# Fitting an antibody to an acidic helix on phosphoribosylamine–glycine ligase

This site posed a problem of mixed chemistry. Glutamates flanked a phenylalanine on one helix, and lysines lay on the neighbouring strands. A binder had to cover the nonpolar surface while finding partners for charges that would otherwise be comfortable in water.

The target was a segment of phosphoribosylamine–glycine ligase from Pseudomonadota: MKVLVIGSGGREHALAWRIGKSKRVSKVFVAPGNAGTAQDANLTNIAANGVAEWLAFAKEEKIDLTVVGPRRRWPPA

The starting binder was an antibody Fv: VH: EVQLVQSGAEVKKPGESLKISCKGSGYLASELAIGWVRQMPGKGLEWMGIINPKDGGTRYSPSFQGQVTISADKSISTAYLQWSSLKASDTAMYYCARAYNISGPFRFWGQGTLVTVSS VL: DIQMTQSPSSLSASVGDRVTITCRASQSVSKYLNWYQQKPGKAPKLLIYAASTLKSGVPSRFSGSGSGTDFTLTISSLQPEDFATYYCQQIYSSPSTFGQGTKVEVK

The two are predicted to dock like this:
Amino acid sequence: MKVLVIGSGGREHALAWRIGKSKRVSKVFVAPGNAGTAQDANLTNIAANGVAEWLAFAKEEKIDLTVVGPRRRWPPA
Amino acid sequence: EVQLVQSGAEVKKPGESLKISCKGSGYLASELAIGWVRQMPGKGLEWMGIINPKDGGTRYSPSFQGQVTISADKSISTAYLQWSSLKASDTAMYYCARAYNISGPFRFWGQGTLVTVSS
Amino acid sequence: DIQMTQSPSSLSASVGDRVTITCRASQSVSKYLNWYQQKPGKAPKLLIYAASTLKSGVPSRFSGSGSGTDFTLTISSLQPEDFATYYCQQIYSSPSTFGQGTKVEVK
């Protein structure tokens, strides 16, 4: 299962790190992430910032689950 | 699945102007970045620059700054590469490529536009 | 500008071989390193981004590793369709730069 975490803060890093511990999860991406998530061996930052960029990435990479941090909005399906 | 369609091959003389195009397709095409890459005959890939069509923000390689103009028309999801005065050394294949962000990898590429500049 | 140097410039290999291509950056690019494949007469194709992340749809025989200045693309068992030229690219700083390419040829 591929997971995309939207955010750039420490809360999003902690959430992404925790998600990466699940045996069902094969890959965790963070958009845009931060320096901490960039240095985490189990997380991958992607250059996507804004709804259009997140949607394009999720479609291309066949993301199974997208998680939005607090104060973030995800468009209707 | 075709995401970027470039304008056709060009045969030009030194000193002539040229504008080649790269049309994006898909629901979000007008909002995603387009970059340009040169490949001279028998040579490797050269990053020329990239444009964000949302705000027109553009970055150029120093090697191409002032030599070409990168522009976009968001309303038709089209990016352009333009020369005001071609040189024989501009003979090359020119690719456009889509990145989801101006700082992202080139995820999809156009078919290329061959530009030949000779007397 | 960050220079990207690939090794080797070319190699000959047989189907089934393990192929390793290296890319060295003149200064750290963190994990902001991509790999592309280009076949003759065709546009390049993204294989790997963020040093080690396989683009969706790319066969699992391709893998990438490295961080900082030294990066490796590996093909675990070369297939006939893998004879091509491979390029690394850094996107850490502007201008983005490509390596000079590594041509993988039939032995």

Nothing was measured in the laboratory; both the structures and the effects of substitutions were computed. Each variant was made from, and compared with, the best design so far, called the reference. Antibody residues carry a VH or VL prefix and are numbered sequentially along each chain, while unprefixed residues belong to the target.

## 1. VH Phe108→Tyr

Basically, VH Phe108→Tyr left predicted binding where it was. This CDR-H3 ring lay against Glu60, and tyrosine kept that contact while adding a hydrogen bond. The new bond may only have repaid the cost of taking water away from its partners. The starting design remained the reference.

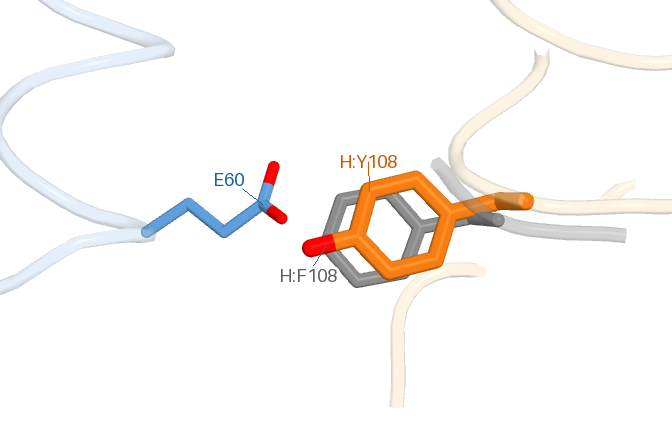
VH Phe108→Tyr beside Glu60, with the old side chain gray, the new one orange and target residues blue. Here and below, any dashes link polar atoms that lie close in one sampled model; a bond that most other predictions lack is treated as absent in the text.

## 2. VH Glu31→Phe and VH Tyr100→Leu

With VH Glu31→Phe and VH Tyr100→Leu, predicted binding was enhanced. In CDR-H1, VH Glu31 had touched Ala52, whereas the phenylalanine found no lasting partner. In CDR-H3, leucine kept the tyrosine's packing on Ala56 and Phe57 but gave up its contact and hydrogen bond with Glu60.

That glutamate now formed a salt bridge with VH Arg98 and lost the one with VL Lys55. VH Asn101 also gained a hydrogen bond to the Ala47 backbone, and VH Arg107 settled against Glu61. The smaller leucine may have allowed this rearrangement, although the pair could not be separated here. Both were carried forward.

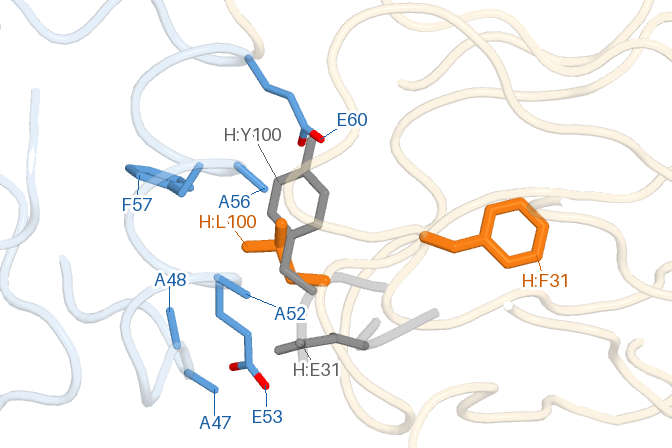
VH Tyr100→Leu and VH Glu31→Phe, with Ala52, Glu53, Ala56, Phe57 and Glu60.

## 3. VL Ser56→His

Once VL Ser56→His was adopted, the binder was predicted to hold the target more tightly. Histidine preserved this CDR-L2 position's packing and backbone hydrogen bond with Glu61, and reached further to hydrogen-bond with Lys2 and rest against Lys62. VH Leu28 also picked up Ala56. A neutral imidazole can accept a hydrogen bond from lysine, which plausibly suited this basic edge. The variant became the reference.

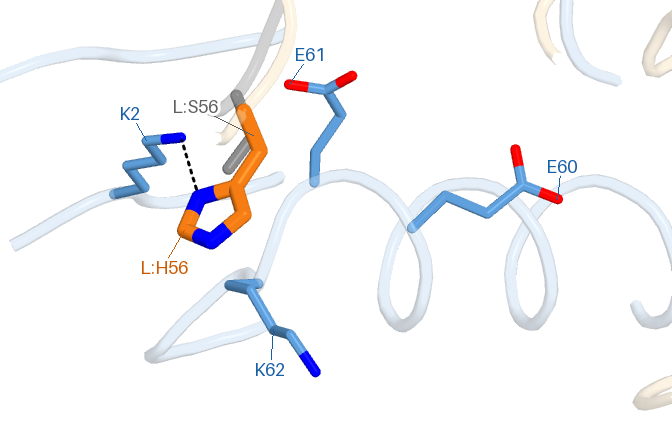
VL Ser56→His among Lys2, Glu60, Glu61 and Lys62.

## 4. VH Leu100→Met and VH Arg107→Gln

Together, VH Leu100→Met and VH Arg107→Gln pushed predicted binding sharply downward. The Fv could no longer be placed reliably, so no new contacts could be read. The leucine had covered Ala56 and Phe57, and the arginine had formed salt bridges with Glu60 and Glu61. Losing that charge was a plausible cause, but the more flexible methionine could have contributed. Neither was kept.

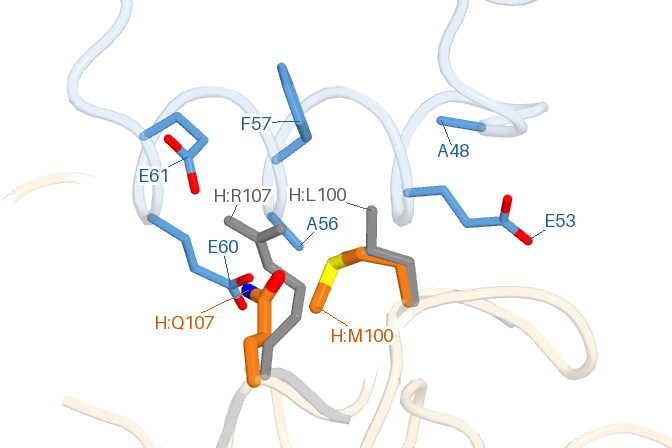
VH Leu100→Met and VH Arg107→Gln, overlaid on the reference pose near Ala56, Phe57, Glu60 and Glu61.

## 5. VL Thr53→Ser

In the VL Thr53→Ser mutant, predicted binding was preserved. The CDR-L2 threonine had hydrogen-bonded to Lys27 and leaned on Lys27 and Phe29, while serine merely grazed these residues and Thr44. The threonine's contacts were apparently worth little. The reference stayed unchanged.

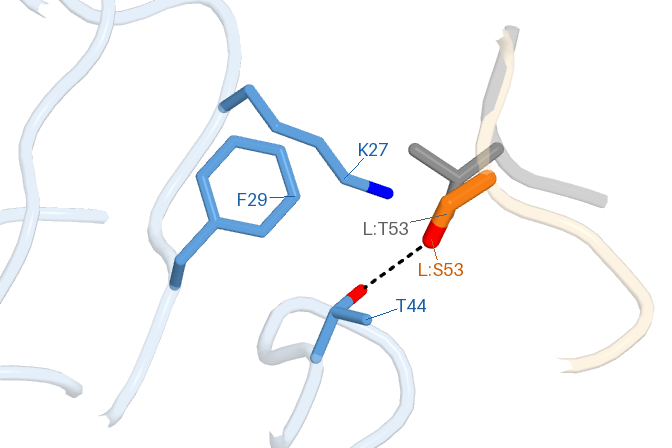
VL Thr53→Ser near Lys27, Phe29 and Thr44.

## 6. VH Leu100→Tyr and VL His56→Ser

Once VH Leu100→Tyr and VL His56→Ser were introduced, the binder was expected to bind far more loosely. No dependable complex emerged. These reversions removed both the leucine on Ala56 and Phe57 and the histidine that reached Lys2 and Lys62, so the loss could not be assigned to either. The variant was dropped.

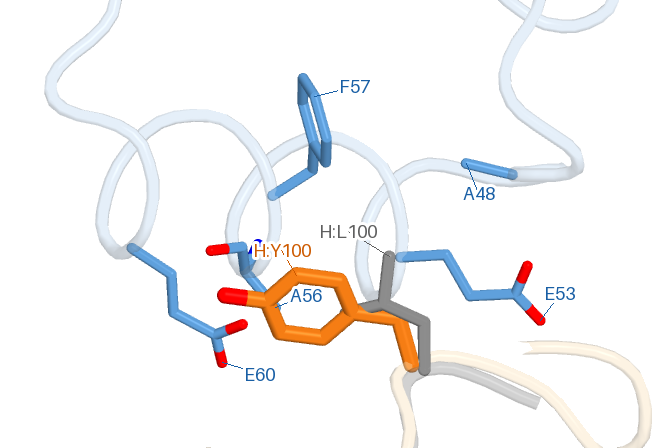
VH Leu100→Tyr, overlaid on the reference pose near Glu53, Ala56, Phe57 and Glu60.

## 7. VH Leu100→Tyr and VL Thr53→Ser

Combining VH Leu100→Tyr with VL Thr53→Ser drove predicted binding steeply down. The binding orientation was again uncertain, even with VL His56 present. Since the serine opposite Lys27 had been harmless alone, suspicion fell on the tyrosine facing Ala56 and Phe57. The reference stood.

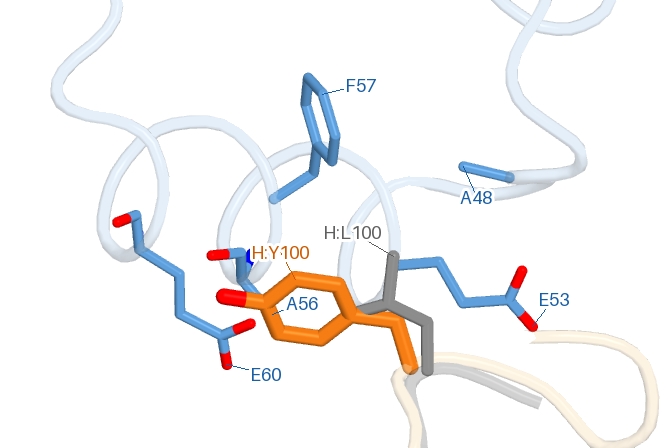
VH Leu100→Tyr, superimposed on the reference pose beside Ala56, Phe57 and Glu60.

## 8. VH Arg98→Ser and VL Tyr49→Phe

With VH Arg98→Ser and VL Tyr49→Phe, predicted binding was greatly diminished. Serine could not replace the CDR-H3 arginine's salt bridge to Glu60. At the VL framework position, phenylalanine still touched Phe29 and Glu61, but lost the hydrogen bond to Glu61 and the contact with Phe57.

A new salt bridge from VH Lys54 to Glu53 did not compensate. Each substitution took a polar partner from a helix glutamate, and either or both could have done the damage. They were discarded.

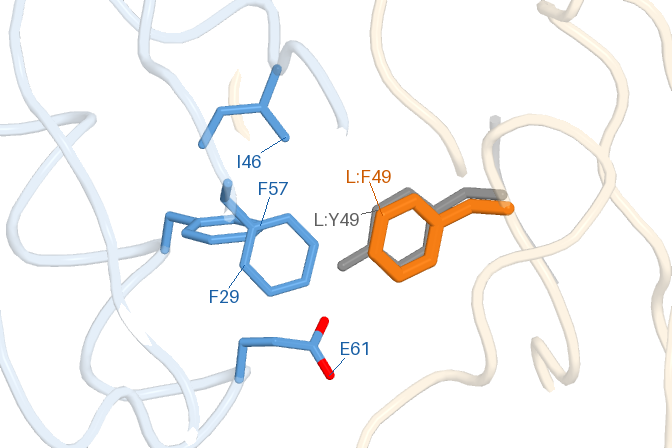
VL Tyr49→Phe among Phe29, Ile46, Phe57 and Glu61.

## 9. VH Leu100→Tyr

Once VH Leu100→Tyr was made alone, the binder was predicted to bind much more weakly. The leucine's fit on Ala56 and Phe57 gave way to a complex too uncertain to interpret. This isolated a preference for leucine, which was retained. Tyrosine had occupied this spot in the starting design, however, so the ring was probably unsuited to the altered surroundings, which included VH Phe31, rather than simply too large.

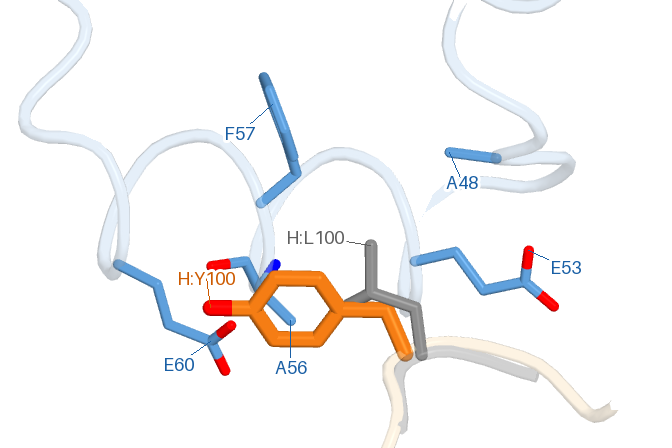
VH Leu100→Tyr, laid onto the reference pose with Ala48, Glu53, Ala56 and Phe57.

## 10. VL Thr53→Trp

VL Thr53→Trp pushed predicted binding downward. The indole lay against Lys27 and Thr44 but lost the hydrogen bond to Lys27 and the packing on Phe29, and VH Leu28 came away from Ala56. Because serine had been tolerated with only glancing contacts, bulk was a likelier problem than the missing bond. Threonine stayed.

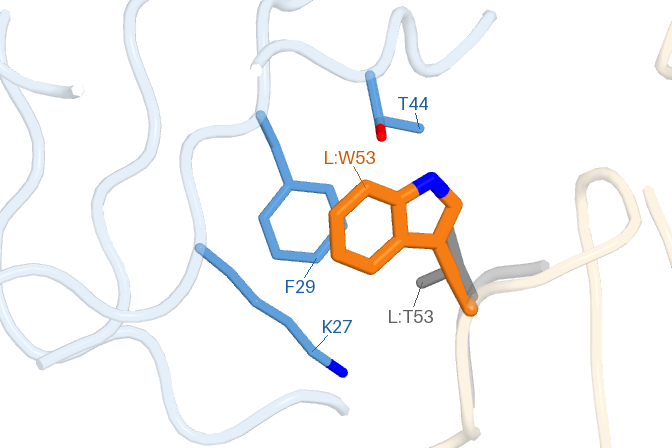
VL Thr53→Trp beside Lys27, Phe29 and Thr44.

## 11. VH Gly104→Thr

In the VH Gly104→Thr mutant, predicted binding was enhanced. The CDR-H3 glycine had made no persistent contact, whereas threonine packed on Ala47 in a target loop. A small branched side chain may have both filled a gap and restrained CDR-H3.

VH Leu100 gained contact with Glu53. In CDR-H1, VH Tyr27 moved from Leu55 to touch and hydrogen-bond with Glu60, and VH Leu28 left Ala52 and Ala56. This became the reference.

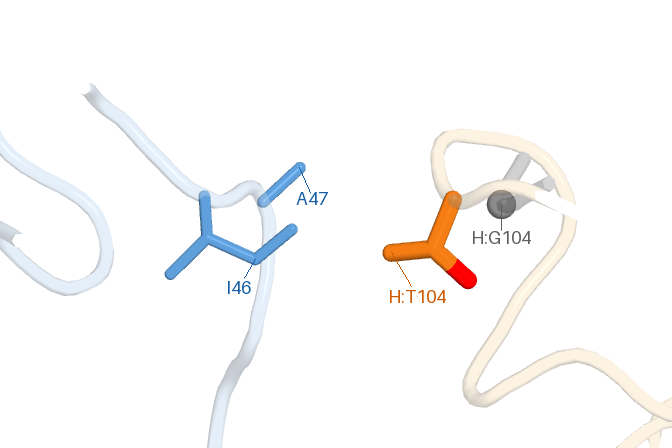
VH Gly104→Thr next to Ile46 and Ala47.

## 12. VH Leu100→Tyr

Once VH Leu100→Tyr was placed in this new background, the binder was expected to hold the target far more loosely. The leucine had been sitting on Glu53 and Phe57, and with tyrosine no convincing arrangement was found. VH Thr104 evidently did not make the ring acceptable, and leucine was kept.

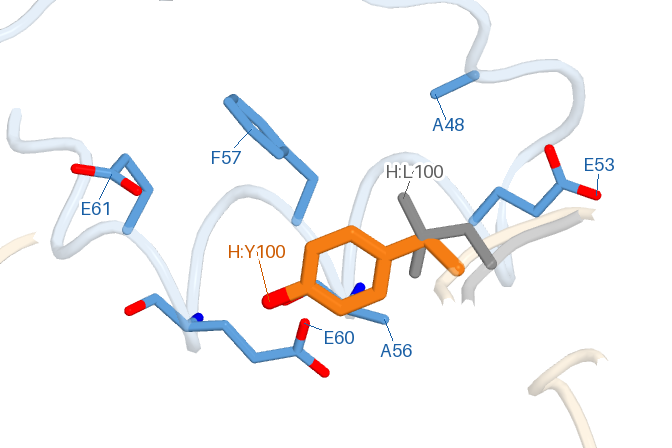
VH Leu100→Tyr, overlaid on the reference pose near Glu53, Phe57, Glu60 and Glu61.

## 13. VH Leu32→Val

VH Leu32→Val moved predicted binding downward. The CDR-H1 leucine had rested on Glu53, and valine, a carbon shorter, apparently fell short. VH Tyr27 returned from Glu60 to Leu55, VH Leu28 regained Ala52 and Ala56, and VH Arg107 lost its salt bridge to Glu60. The result suggested that a glutamate could offer useful packing surface as well as charge. The reference was unchanged.

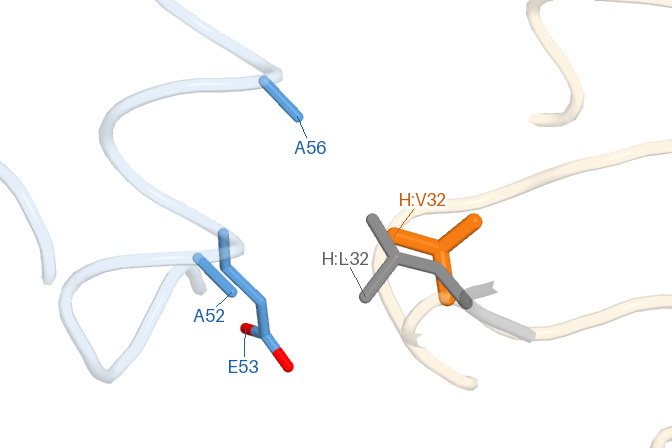
VH Leu32→Val near Ala52, Glu53 and Ala56.

## 14. VL Tyr32→Leu and VL Thr53→Ser

With VL Tyr32→Leu and VL Thr53→Ser, predicted binding was enhanced. Neither side chain at VL position 32, in CDR-L1, consistently touched the target. The serine kept the hydrogen bond to Lys27 but shed the packing on Lys27 and Phe29.

These contacts did not explain the gain. Serine's earlier neutrality hinted at an indirect effect of the leucine, but that comparison had used a different background. Both substitutions entered the reference.

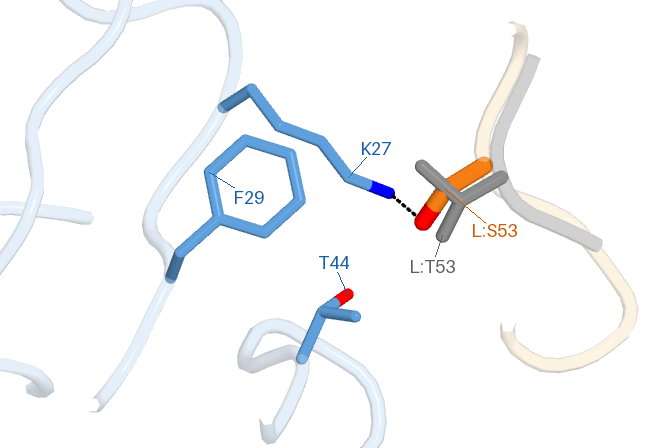
VL Thr53→Ser with Lys27, Phe29 and Thr44.

## 15. VH Gly57→Asp

Once VH Gly57→Asp was introduced, the binder was predicted to bind much more loosely. Neither residue at this CDR-H2 position made a stable target contact, so the interface offered no direct explanation. The loop may have needed glycine's backbone freedom, or extra negative charge may have been unfavourable against an acidic helix. Glycine was retained.

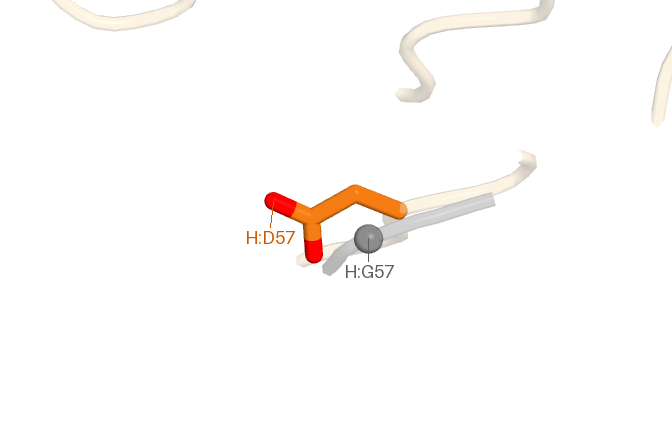
VH Gly57→Asp, with no target residue close enough to be drawn.

## 16. VH Leu100→Tyr

On this reference, VH Leu100→Tyr sent predicted binding sharply downward. The leucine had again covered Glu53 and Phe57, while the tyrosine variant had no trustworthy placement. The preference for leucine thus survived the VL changes, and the reference stood.

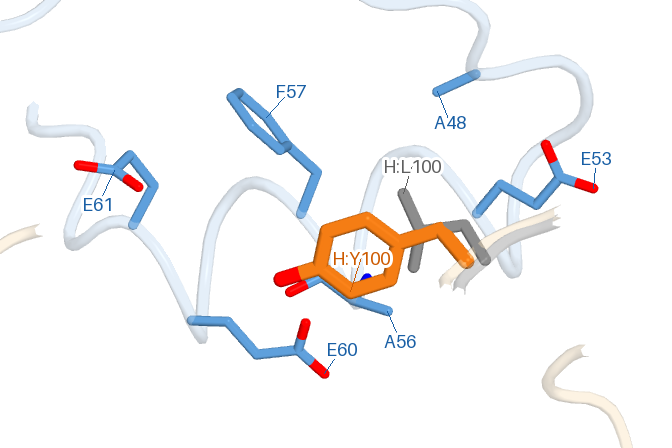
VH Leu100→Tyr, superimposed on the reference pose beside Glu53, Ala56, Phe57 and Glu60.

## 17. VH Tyr27→Gly

In the VH Tyr27→Gly mutant, predicted binding was preserved. By now this CDR-H1 tyrosine only brushed Leu55, Ala56 and Lys59, and glycine made no regular contact. A ring that had shifted between partners and could be removed without evident cost was probably peripheral. The variant was not adopted.

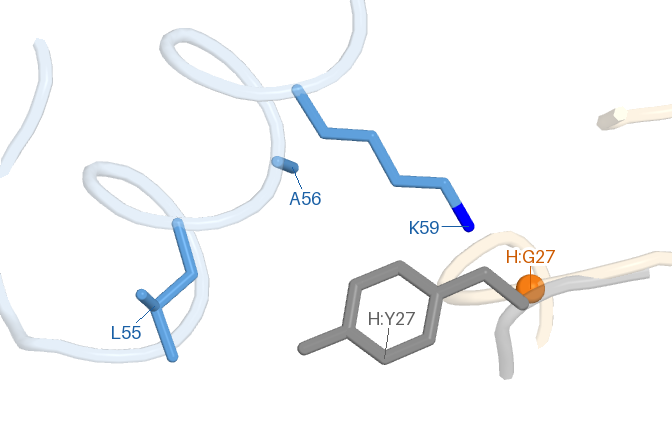
VH Tyr27→Gly near Leu55, Ala56 and Lys59.

## 18. VH Asn101→Tyr and VH Arg107→Tyr

Once VH Asn101→Tyr and VH Arg107→Tyr were introduced, the binder was expected to bind far more weakly. The complex became too uncertain to assign contacts. The asparagine's compact amide had linked the Ala47 backbone to Glu53, and the arginine had lain across Phe57 and Glu60 while pairing with Glu61. Tyrosine could probably reproduce neither role, though the individual costs were unresolved. Both were rejected.

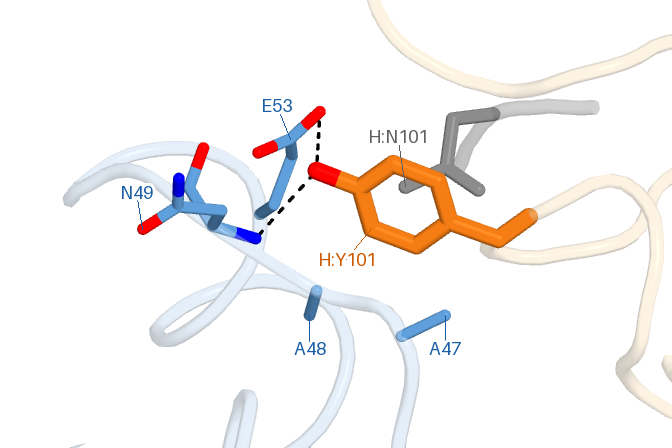
VH Asn101→Tyr, overlaid on the reference pose near Ala47, Ala48, Asn49 and Glu53.

## What the predictions favoured at this site

Variant 14 was the best design overall, with a confidently modelled interface and far better predicted binding than the start. It carried VH Glu31→Phe, VH Tyr100→Leu, VH Gly104→Thr, VL Tyr32→Leu, VL Thr53→Ser and VL Ser56→His.

Its sequence was: VH: EVQLVQSGAEVKKPGESLKISCKGSGYLASFLAIGWVRQMPGKGLEWMGIINPKDGGTRYSPSFQGQVTISADKSISTAYLQWSSLKASDTAMYYCARALNISTPFRFWGQGTLVTVSS VL: DIQMTQSPSSLSASVGDRVTITCRASQSVSKLLNWYQQKPGKAPKLLIYAASSLKHGVPSRFSGSGSGTDFTLTISSLQPEDFATYYCQQIYSSPSTFGQGTKVEVK

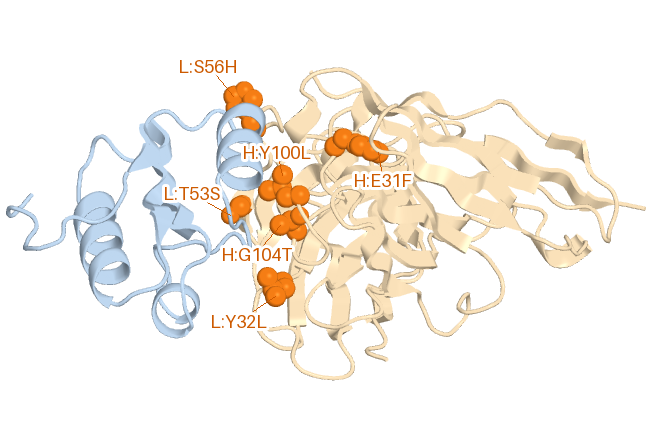
The final complex, with the target pale blue, the binder pale orange and side chains differing from the start as orange spheres.

The predictions favoured polar partners for the helix glutamates: VH Arg98 for Glu60, VH Arg107 and VL Tyr49 for Glu61, and VH Asn101 for Glu53. These were only ever replaced in paired substitutions, so their individual importance remained an inference. Alongside them, the models preferred leucine at VH 100, over Glu53 and Phe57, and at VH 32, against Glu53. Either phenylalanine or tyrosine served at VH 108.

At the edges, the favoured side chains were threonine at VH 104 against Ala47, histidine at VL 56 reaching Lys2 and Lys62, and a small serine or threonine at VL 53 facing Lys27. The predictions argued against stripping the glutamates of their partners, restoring tyrosine at VH 100 in the improved designs, shortening VH Leu32, placing tryptophan at VL 53, or exchanging VH Gly57 for aspartate.